A single proline stood at the centre of this site, with aromatic side chains from an antibody crowded around it. The target was an SCP2 domain-containing protein from Mesangiospermae, the main group of flowering plants; such domains are known for carrying lipids. The binder was an antibody Fv, one heavy and one light variable domain, numbered sequentially along each chain. Structures and outcomes alike were computed: every verdict on binding came from a predicted score for the interface, and nothing was measured, so whether any of these designs binds is unknown.

Target sequence: MEGSNLKSAALLEQLHVHLASGAGKELVQMIGFVYHLNISPKKLGFDEEVFVVVDLKKGVVSKGPYEGKPDATFSFTDDDFLAISSGKLNPQMVFIMGKLKIKGSISAAQKSKPSKL
Starting antibody, heavy then light: VH: DVQLQESGPSLVKPSQTLSLTCSVTGDSITNGDWSWIRKFPGNRLEYMGFVFQFLFIFYNPSLKSRISITRDTSKNQYYLDLNSVTTEDTATYYCANNLLGYWGQGTLVTVSA VL: DIVLTQSPATLSVTPGNSVSLSCRASQSVDNLLHWYQQKSHESPRLLIKYASTRESGIPSRFSGSGSGTDFTLSINSVETEDFGMYFCQQNKEALLTFGGGTKLEIK

Predicted starting complex, target first:
């Protein structure tokens, strides 16, 4: 996410660093799935999306697109991602309002207990 | 029909960890939101936290250093851990699918010496 | 935090009469305000979602109205099975909050 104009670039970098920590390595072993984030800088459907891969098989966060098939794809605006991450917006409501789109098999994450991000 | 059922100890000593299980039948916990709520004596409800779609975890800031919500998808269960309890944590604890309106039956947990 | 203030705290009514319960939010929650009923020794039951949408299986005598900060739950022709606690709840923010409740009791 270095070099992107996303407001969430720092958050994504923090996640990347976290995945290298002891708690992050435990998360990688527990989950083992690949997530694809499609982040629109301003508005869904109007902007060129920035693609981010959260690879919990390898423990890295990188630019997309993912060369294989991700286990799930999440689409939202940069502002909505920040607001969800800070608790200002409920991701459940953002999903219901169509501002967060989820695609792919959520069951791909069934093997392990979730961890804090 | 989704059904949720809380289980765990009904009595916990101060300073211990309160650990509860929510067993879910009729749907998979891999989708949607999974929450814990508690009701204090005097009918005050407090939202404790949720997990949504594995990516989003939220804890009530008043509990954030003490609370953990985890899942075991192979058992279709999710869990509440609340560390360092005091008598003020005495409450009825509910698991819920918050947006779908499904609640467990609730389990009373008393924190007493 | 979004504080939800319910009034009155207790509402005494004779069955057959109609009542209105108030919920006021400390800031706008748009239409993301929901109403729950809780009878003694039971779990909360969702009645109204998104301010005005009745949950499946809820009798038509229950209705909700309002948006932003001021919300009302109305019960037309209260039945004896309706007595209990009523809570409003918002989920606009990740920290979901409940109102303090209104106790509906027989007069």
């Amino acid at each position: 996410m270095e070099g992107s104009n996303l407001k969430s670039a720092a958050l994504l970098e923090q996640l990347h660093v976290h995945l290298a920590s002891g708690a992050g390595k435990e998360l990688v072993q527990m989950i083992g799935f690949v997530y694809h984030l499609n982040i629109s800088p301003k508005k869904l459907g109007f902007d060129e999306e920035v693609f981010v891969v959260v690879d919990l098989k390898k423990g890295v966060v990188s630019k997309g697109p993912y060369e294989g098939k991700p286990d799930a794809t999440f689409s939202f605006t940069d502002d909505d991602f920040l607001a969800i991450s800070s608790g200002k917006l409920n991701p459940q409501m953002v999903f219901i309002m169509g501002k967060l789109k989820i695609k792919g098999s959520i069951s791909a994450a069934q093997k392990s207990k979730p961890s804090k991000l | 029909d989704v059904q949720l059922q809380e289980s765990g100890p009904s009595l916990v000593k101060p300073s211990q960890t309160l650990s509860l299980t929510c067993s879910v039948t009729g749907d998979s916990i891999t989708n949607g939101d999974w929450s814990w709520i508690r009701k204090f004596p005097g009918n005050r409800l407090e939202y404790m936290g949720f997990v949504f779609q594995f990516l989003f975890i939220f804890y009530n800031p008043s509990l954030k250093s003490r609370i953990s919500i985890t899942r075991d998808t192979s058992k279709n269960q999710y869990y509440l851990d609340l560390n360092s309890v005091t008598t003020e944590d005495t409450a009825t604890y509910y698991c819920a699918n918050n947006l779908l309106g499904y609640w467990g039956q609730g389990t009373l947990v008393t924190v007493s010496a | 935090d979004i504080v939800l203030t319910q009034s009155p705290a207790t509402l005494s009514v004779t069955p057959g009469n109609s009542v209105s319960l108030s919920c006021r939010a400390s800031q706008s929650v748009d239409n993301l305000l929901h109403w729950y009923q809780q009878k003694s020794h039971e779990s909360p039951r969702l009645l109204i979602k998104y301010a005005s949408t009745r949950e499946s299986g809820i009798p038509s005598r229950f209705s909700g109205s309002g948006s932003g900060t001021d919300f009302t739950l109305s019960i037309n022709s209260v039945e004896t099975e309706d007595f209990g606690m009523y809570f409003c709840q918002q989920n606009k923010e990740a920290l979901l909050t409940f109102g303090g409740g209104t106790k509906l009791e027989i007069k």

In the starting model that proline, target P91, lay under heavy F50, F52 and F56, all in the second heavy loop. In the same loop, heavy Q53 reached target F74, I102 and I106, and heavy L55 covered F74. Heavy L99, in the third loop, sat on target Q92 and M93. The third light loop ran along target G87 to N90, held largely by backbone hydrogen bonds. This design was the first template.

The first mutant carried two heavy-chain edits, N to L at position 31 and I to N at position 57. It scored far below the template, which stayed. N31, in the first heavy loop, had rested on target I106, while I57 had no steady contact. The mutant gave no trustworthy model, so the contacts could not explain the drop, and the two edits could not be separated.

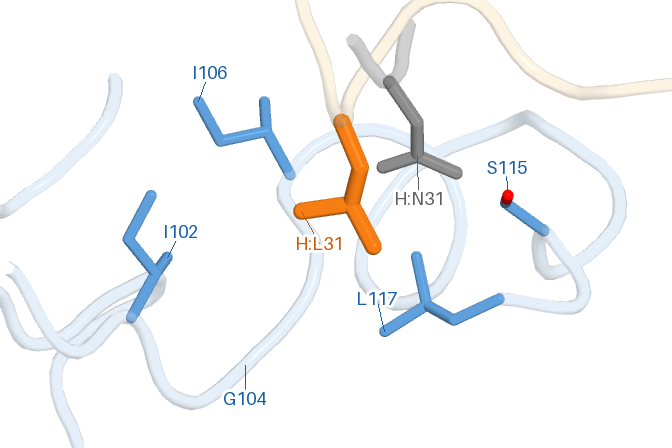
Heavy N31L, with the old side chain in gray, the new one in orange and target residues including I102, I106 and L117 in blue. Dashes in these pictures mark polar contacts in a single prediction; the text follows the consensus of the predictions, so the two can differ.

Next came L to A at heavy position 55 with A to I at light position 94. Predicted binding was far weaker, and the template was kept. Heavy L55 had covered target F74; light A94 had paired with G87 through its backbone and packed against it. One edit removed bulk and the other added it, so either might have done the harm, and no reliable pose survived to show which.

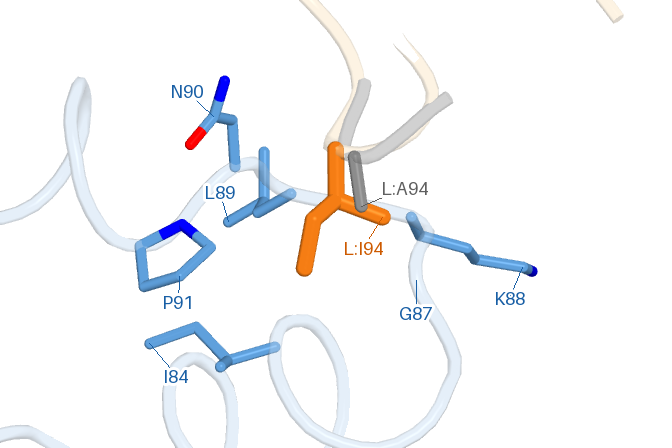
Light A94I laid onto the earlier design's pose, near target G87, L89, N90 and P91.

The next mutant made one edit, F to S at heavy position 50. It was predicted to weaken binding, and the template did not change. F50 had packed against target P91. Serine is small and polar, so it probably could not replace that greasy surface, though the mutant's own pose was too uncertain to confirm this.

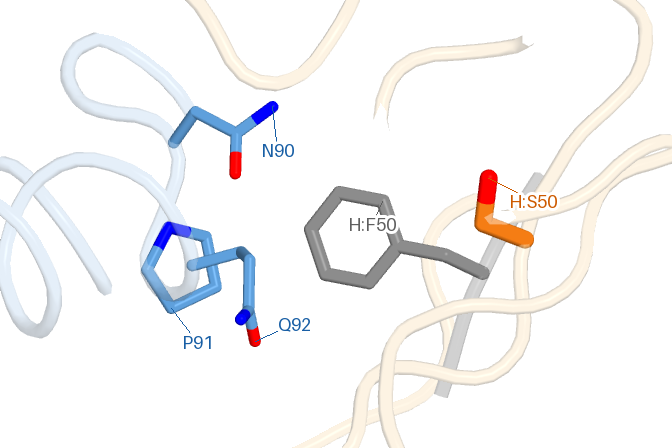
Heavy F50S beside target N90, P91 and Q92.

Position 50 was edited again, F to L, together with F to Y at heavy position 56. The pair came out behind in the prediction, leaving the template in place. Both phenylalanines had touched target P91, and F56 also reached F74 and I84. Leucine lacks the flat ring and tyrosine adds a hydroxyl; either change may have cost something, but the model was not dependable enough to divide the blame.

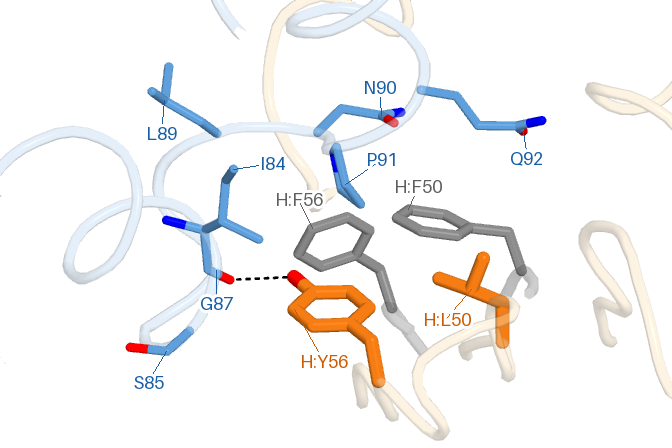
Heavy F50L and F56Y around target I84, P91 and Q92.

Q to K at heavy position 53 followed. The mutant scored level with the template, which was retained. Glutamine had packed on target F74, I102 and I106; lysine kept I102, gave up the other two and picked up Q110 as the pose shifted. Its long, polar chain probably found a comparable resting place.

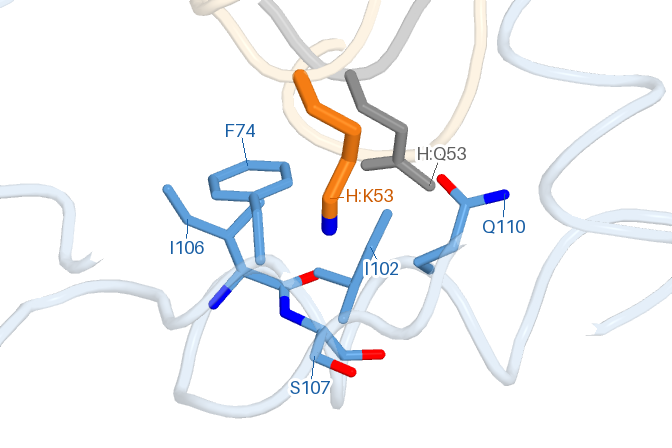
Heavy Q53K with target F74, I102, I106 and Q110.

The next mutant combined L to P at heavy position 99 with N to A at light position 91. Predicted binding was essentially unchanged, and the template stayed. Proline kept target Q92 but lost M93. Light A91 still packed on M93 and kept its hydrogen bond to N90, which is made by the binder's backbone and so did not need the asparagine side chain. Small gains and losses elsewhere accompanied a shifted pose.

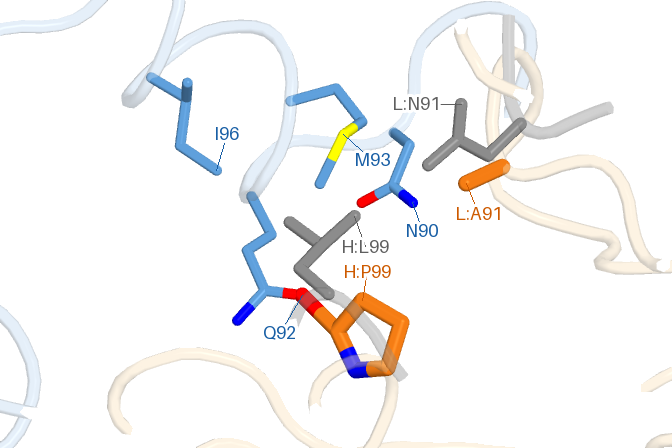
Heavy L99P and light N91A near target N90, Q92, M93 and I96.

Q to E at heavy position 53 was then paired with R to L at light position 54. The mutant neither gained nor lost in the prediction, so the template was unchanged. Glutamate held target F74 and I102 but dropped I106. Light position 54, in the second light loop, had no steady contact before or after. Glutamate is close to glutamine in size and also polar, which may be why it was tolerated.

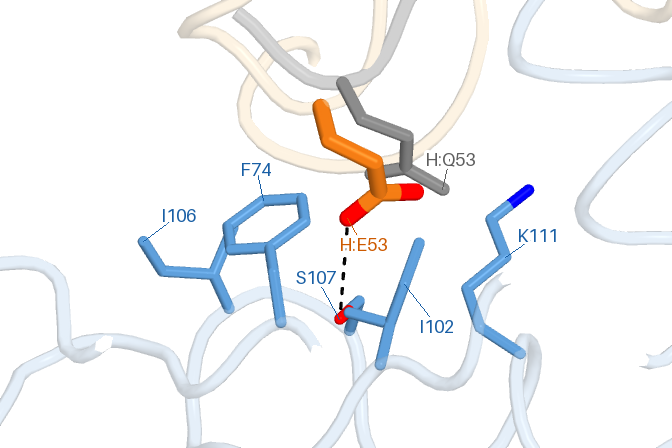
Heavy Q53E with target F74, I102, I106 and K111.

Two heavy-chain edits came next, L to R at position 55 and Y to V at position 59. They were predicted to impair binding badly, and the template was kept. L55 had sat on target F74, whereas Y59 had no steady contact. A charged arginine is a poor match for a phenylalanine surface, which may have contributed, but the pose was unreliable and Y59V was never tried alone.

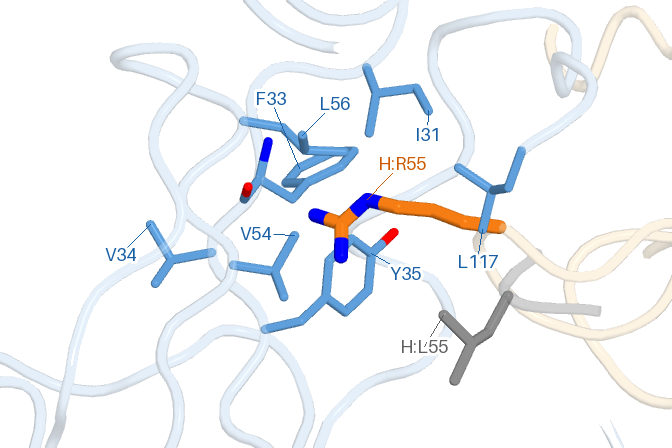
Heavy L55R laid onto the earlier design's pose, near target I31, F33, Y35 and V54.

The following mutant changed two phenylalanines of the second heavy loop, F to Y at position 52 and F to W at position 54. It scored about the same as the template, which stayed. Y52 held target P91 and Q92 but let go of F95; W54 made only slight contact with I31 and Y35. Both replacements were aromatic, which probably preserved most of the fit.

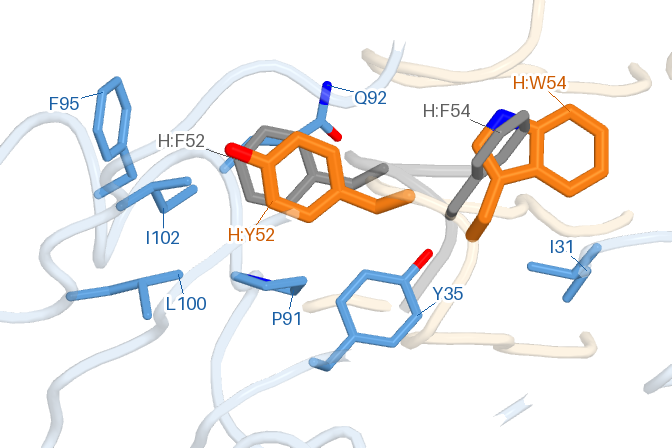
Heavy F52Y and F54W among target I31, Y35, P91, Q92 and F95.

L to F at heavy position 55 was joined by A to S at light position 94. The mutant came out ahead in the prediction and became the new template. F55 kept target F74 and added Y35 and V54; S94 kept its backbone pairing with G87, and its side chain gained a hydrogen bond to the backbone of L89. A larger ring and a small polar group both plausibly helped, but their shares were not separated.

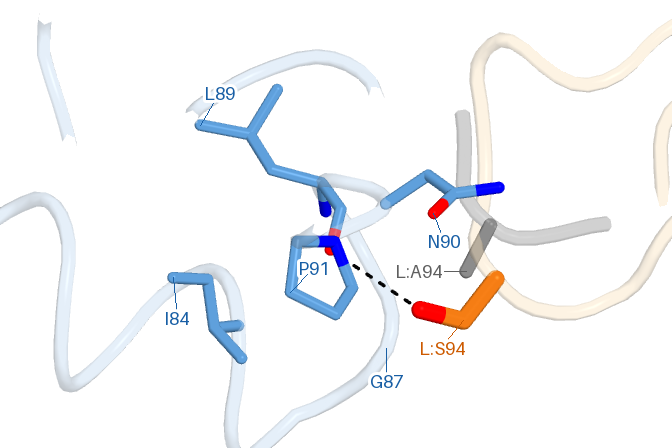
Light A94S beside target G87, L89, N90 and P91.

On this template, F to A was made at heavy position 52. Predicted binding was far weaker, and the edit was dropped. F52 now spanned target P91, Q92, F95 and I102. Alanine is far too short to cover that patch, the likeliest reason for the fall, although the mutant's pose could not be trusted.

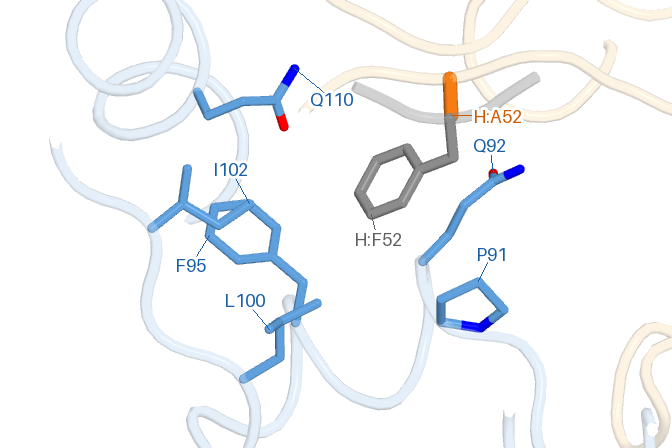
Heavy F52A laid onto the earlier design's pose, near target P91, Q92, F95 and I102.

N to G at heavy position 31 was then combined with K to L at light position 92. The mutant was predicted to strengthen binding, and both edits were carried forward. Glycine gave up the contact with target I106. Light L92 kept the backbone-to-backbone pairing with N90 that K92 had made. These contacts did not explain the gain, and nothing showed which edit brought it.

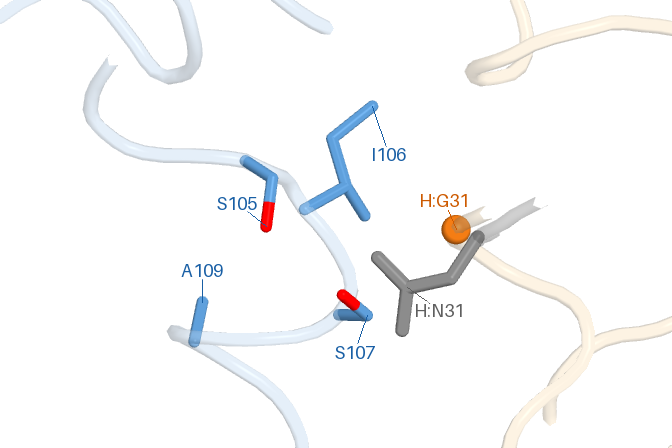
Heavy N31G near target S105, I106, S107 and A109.

Two neighbouring light-chain positions were edited next, L to F at 92 and S to I at 94. The mutant scored far below the template, which remained. S94 had bonded to target L89 through its side chain, a bond isoleucine cannot make, and both new side chains were bulkier. Either could have upset the close run along G87 to N90; no dependable model settled it.

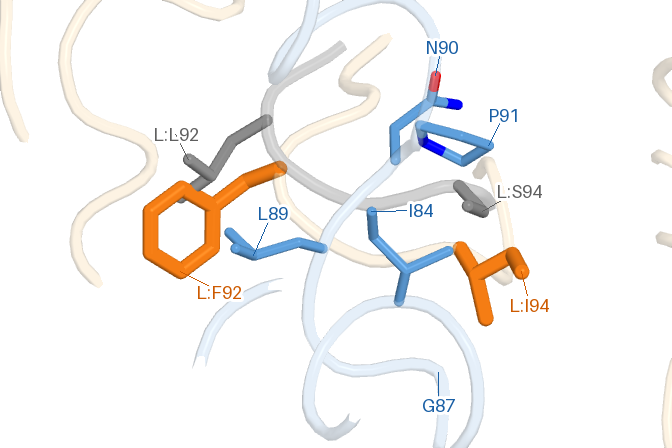
Light L92F and S94I along target G87, L89, N90 and P91.

Position 53 of the heavy chain returned, now Q to L. The prediction fell far behind the template, which was kept. Leucine held target I102 but lost F74; nearby, F52 lost I102 and the F54 backbone lost its hydrogen bond to Y35. Lysine and glutamate had been tolerated here, so leucine's lack of any polar group was the likelier fault.

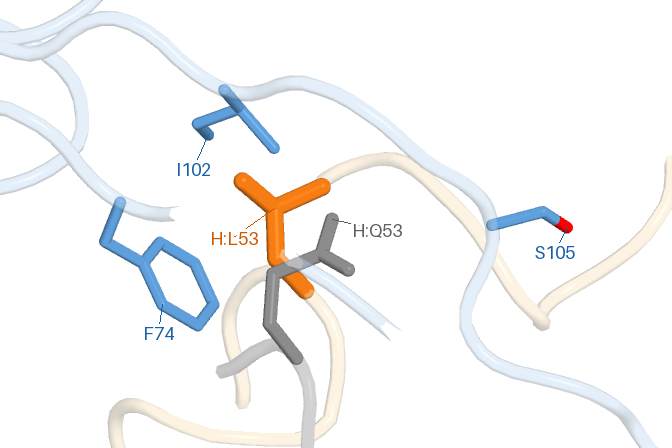
Heavy Q53L with target F74, I102 and S105.

F to Y at heavy position 54 was tried by itself. The mutant matched the template in the prediction, so nothing was carried forward. Y54 still packed on target F33, though the backbone hydrogen bond to Y35 was gone. Keeping an aromatic ring was probably enough to hold the score.

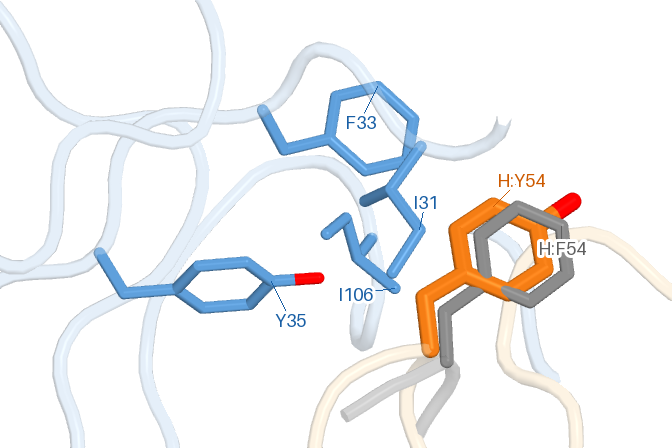
Heavy F54Y near target I31, F33, Y35 and I106.

L to S at light position 92 came with E to Y at light position 93. Together they were predicted to weaken binding, and the template stood. S92 no longer paired with target N90 and only grazed K88, L89 and N90, while Y93 packed on K88 just as E93 had. The lost pairing may have mattered, but the edits were not tested apart.

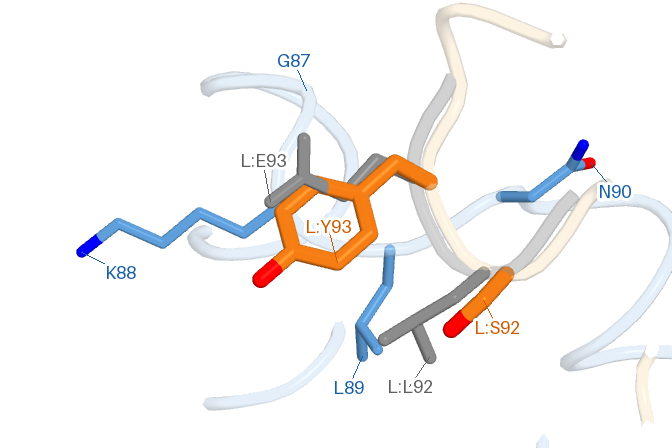
Light L92S and E93Y beside target G87, K88, L89 and N90.

Position 52 of the heavy chain was changed from F to M, alongside F to Y at position 54. The pair came out behind the template, which was retained. M52 kept target P91, Q92 and F95 but lost I102, and Y54 moved from F33 to I106. Since F54Y alone had been neutral, the drop pointed towards methionine, perhaps because it lacks a ring.

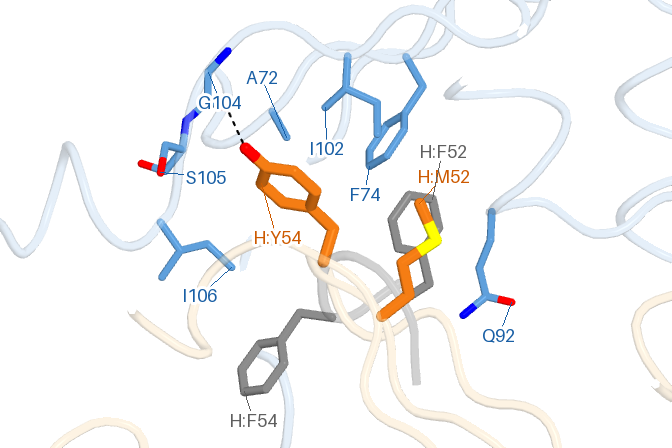
Heavy F52M and F54Y with target F74, Q92, I102 and I106.

The next mutant made one edit, L to Y at heavy position 99. It was predicted to improve binding and became the template. L99 had packed on target Q92, M93 and I96; Y99 gave up M93, kept the other two and added P114. The broader aromatic side chain probably covered more of the site. Heavy D27 also gained a side-chain hydrogen bond to the backbone of K111, while D33 lost its bond to Q92.

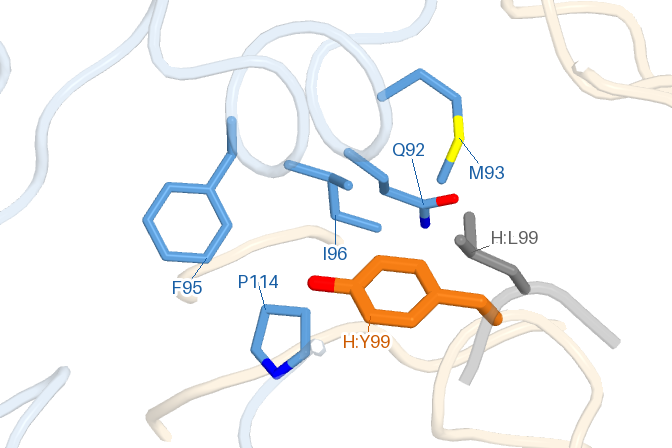
Heavy L99Y near target Q92, M93, I96 and P114.

That template was the best design overall, with heavy G31, F55 and Y99 and light L92 and S94. Its predicted binding was far stronger than the starting antibody's, and its modelled interface was moderately confident.

Best design, heavy then light: VH: DVQLQESGPSLVKPSQTLSLTCSVTGDSITGGDWSWIRKFPGNRLEYMGFVFQFFFIFYNPSLKSRISITRDTSKNQYYLDLNSVTTEDTATYYCANNYLGYWGQGTLVTVSA VL: DIVLTQSPATLSVTPGNSVSLSCRASQSVDNLLHWYQQKSHESPRLLIKYASTRESGIPSRFSGSGSGTDFTLSINSVETEDFGMYFCQQNLESLLTFGGGTKLEIK

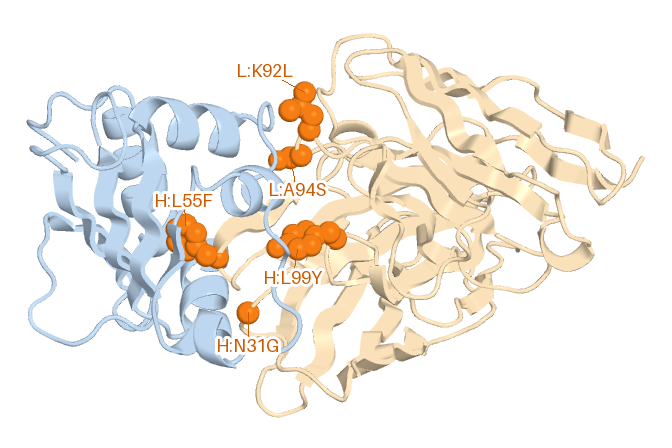
The whole final complex, with the target in pale blue, the binder in pale orange and the side chains that differ from the start as orange spheres.

What the predictions favor here is an aromatic second heavy loop set against a greasy target surface. Heavy 52 needs a broad ring over P91, Q92, F95 and I102: tyrosine held level alongside another edit, and alanine alone failed badly. Heavy 50 favors phenylalanine on P91, since serine alone was worse. Heavy 54 accepts any of the aromatics tried. Heavy 55 suits phenylalanine against Y35, V54 and F74, while alanine and arginine appeared only in losing pairs. Between these rings, heavy 53 should stay polar; leucine there is to be avoided. At heavy 99, tyrosine reaching P114 is the clearest single gain.

The light chain wants a close backbone fit along G87 to N90. Small serine at 94 is favored, and isoleucine there is best avoided, though it was only ever tested with other edits. Leucine at 92 is a reasonable choice on the same uncertain footing, as is glycine at heavy 31.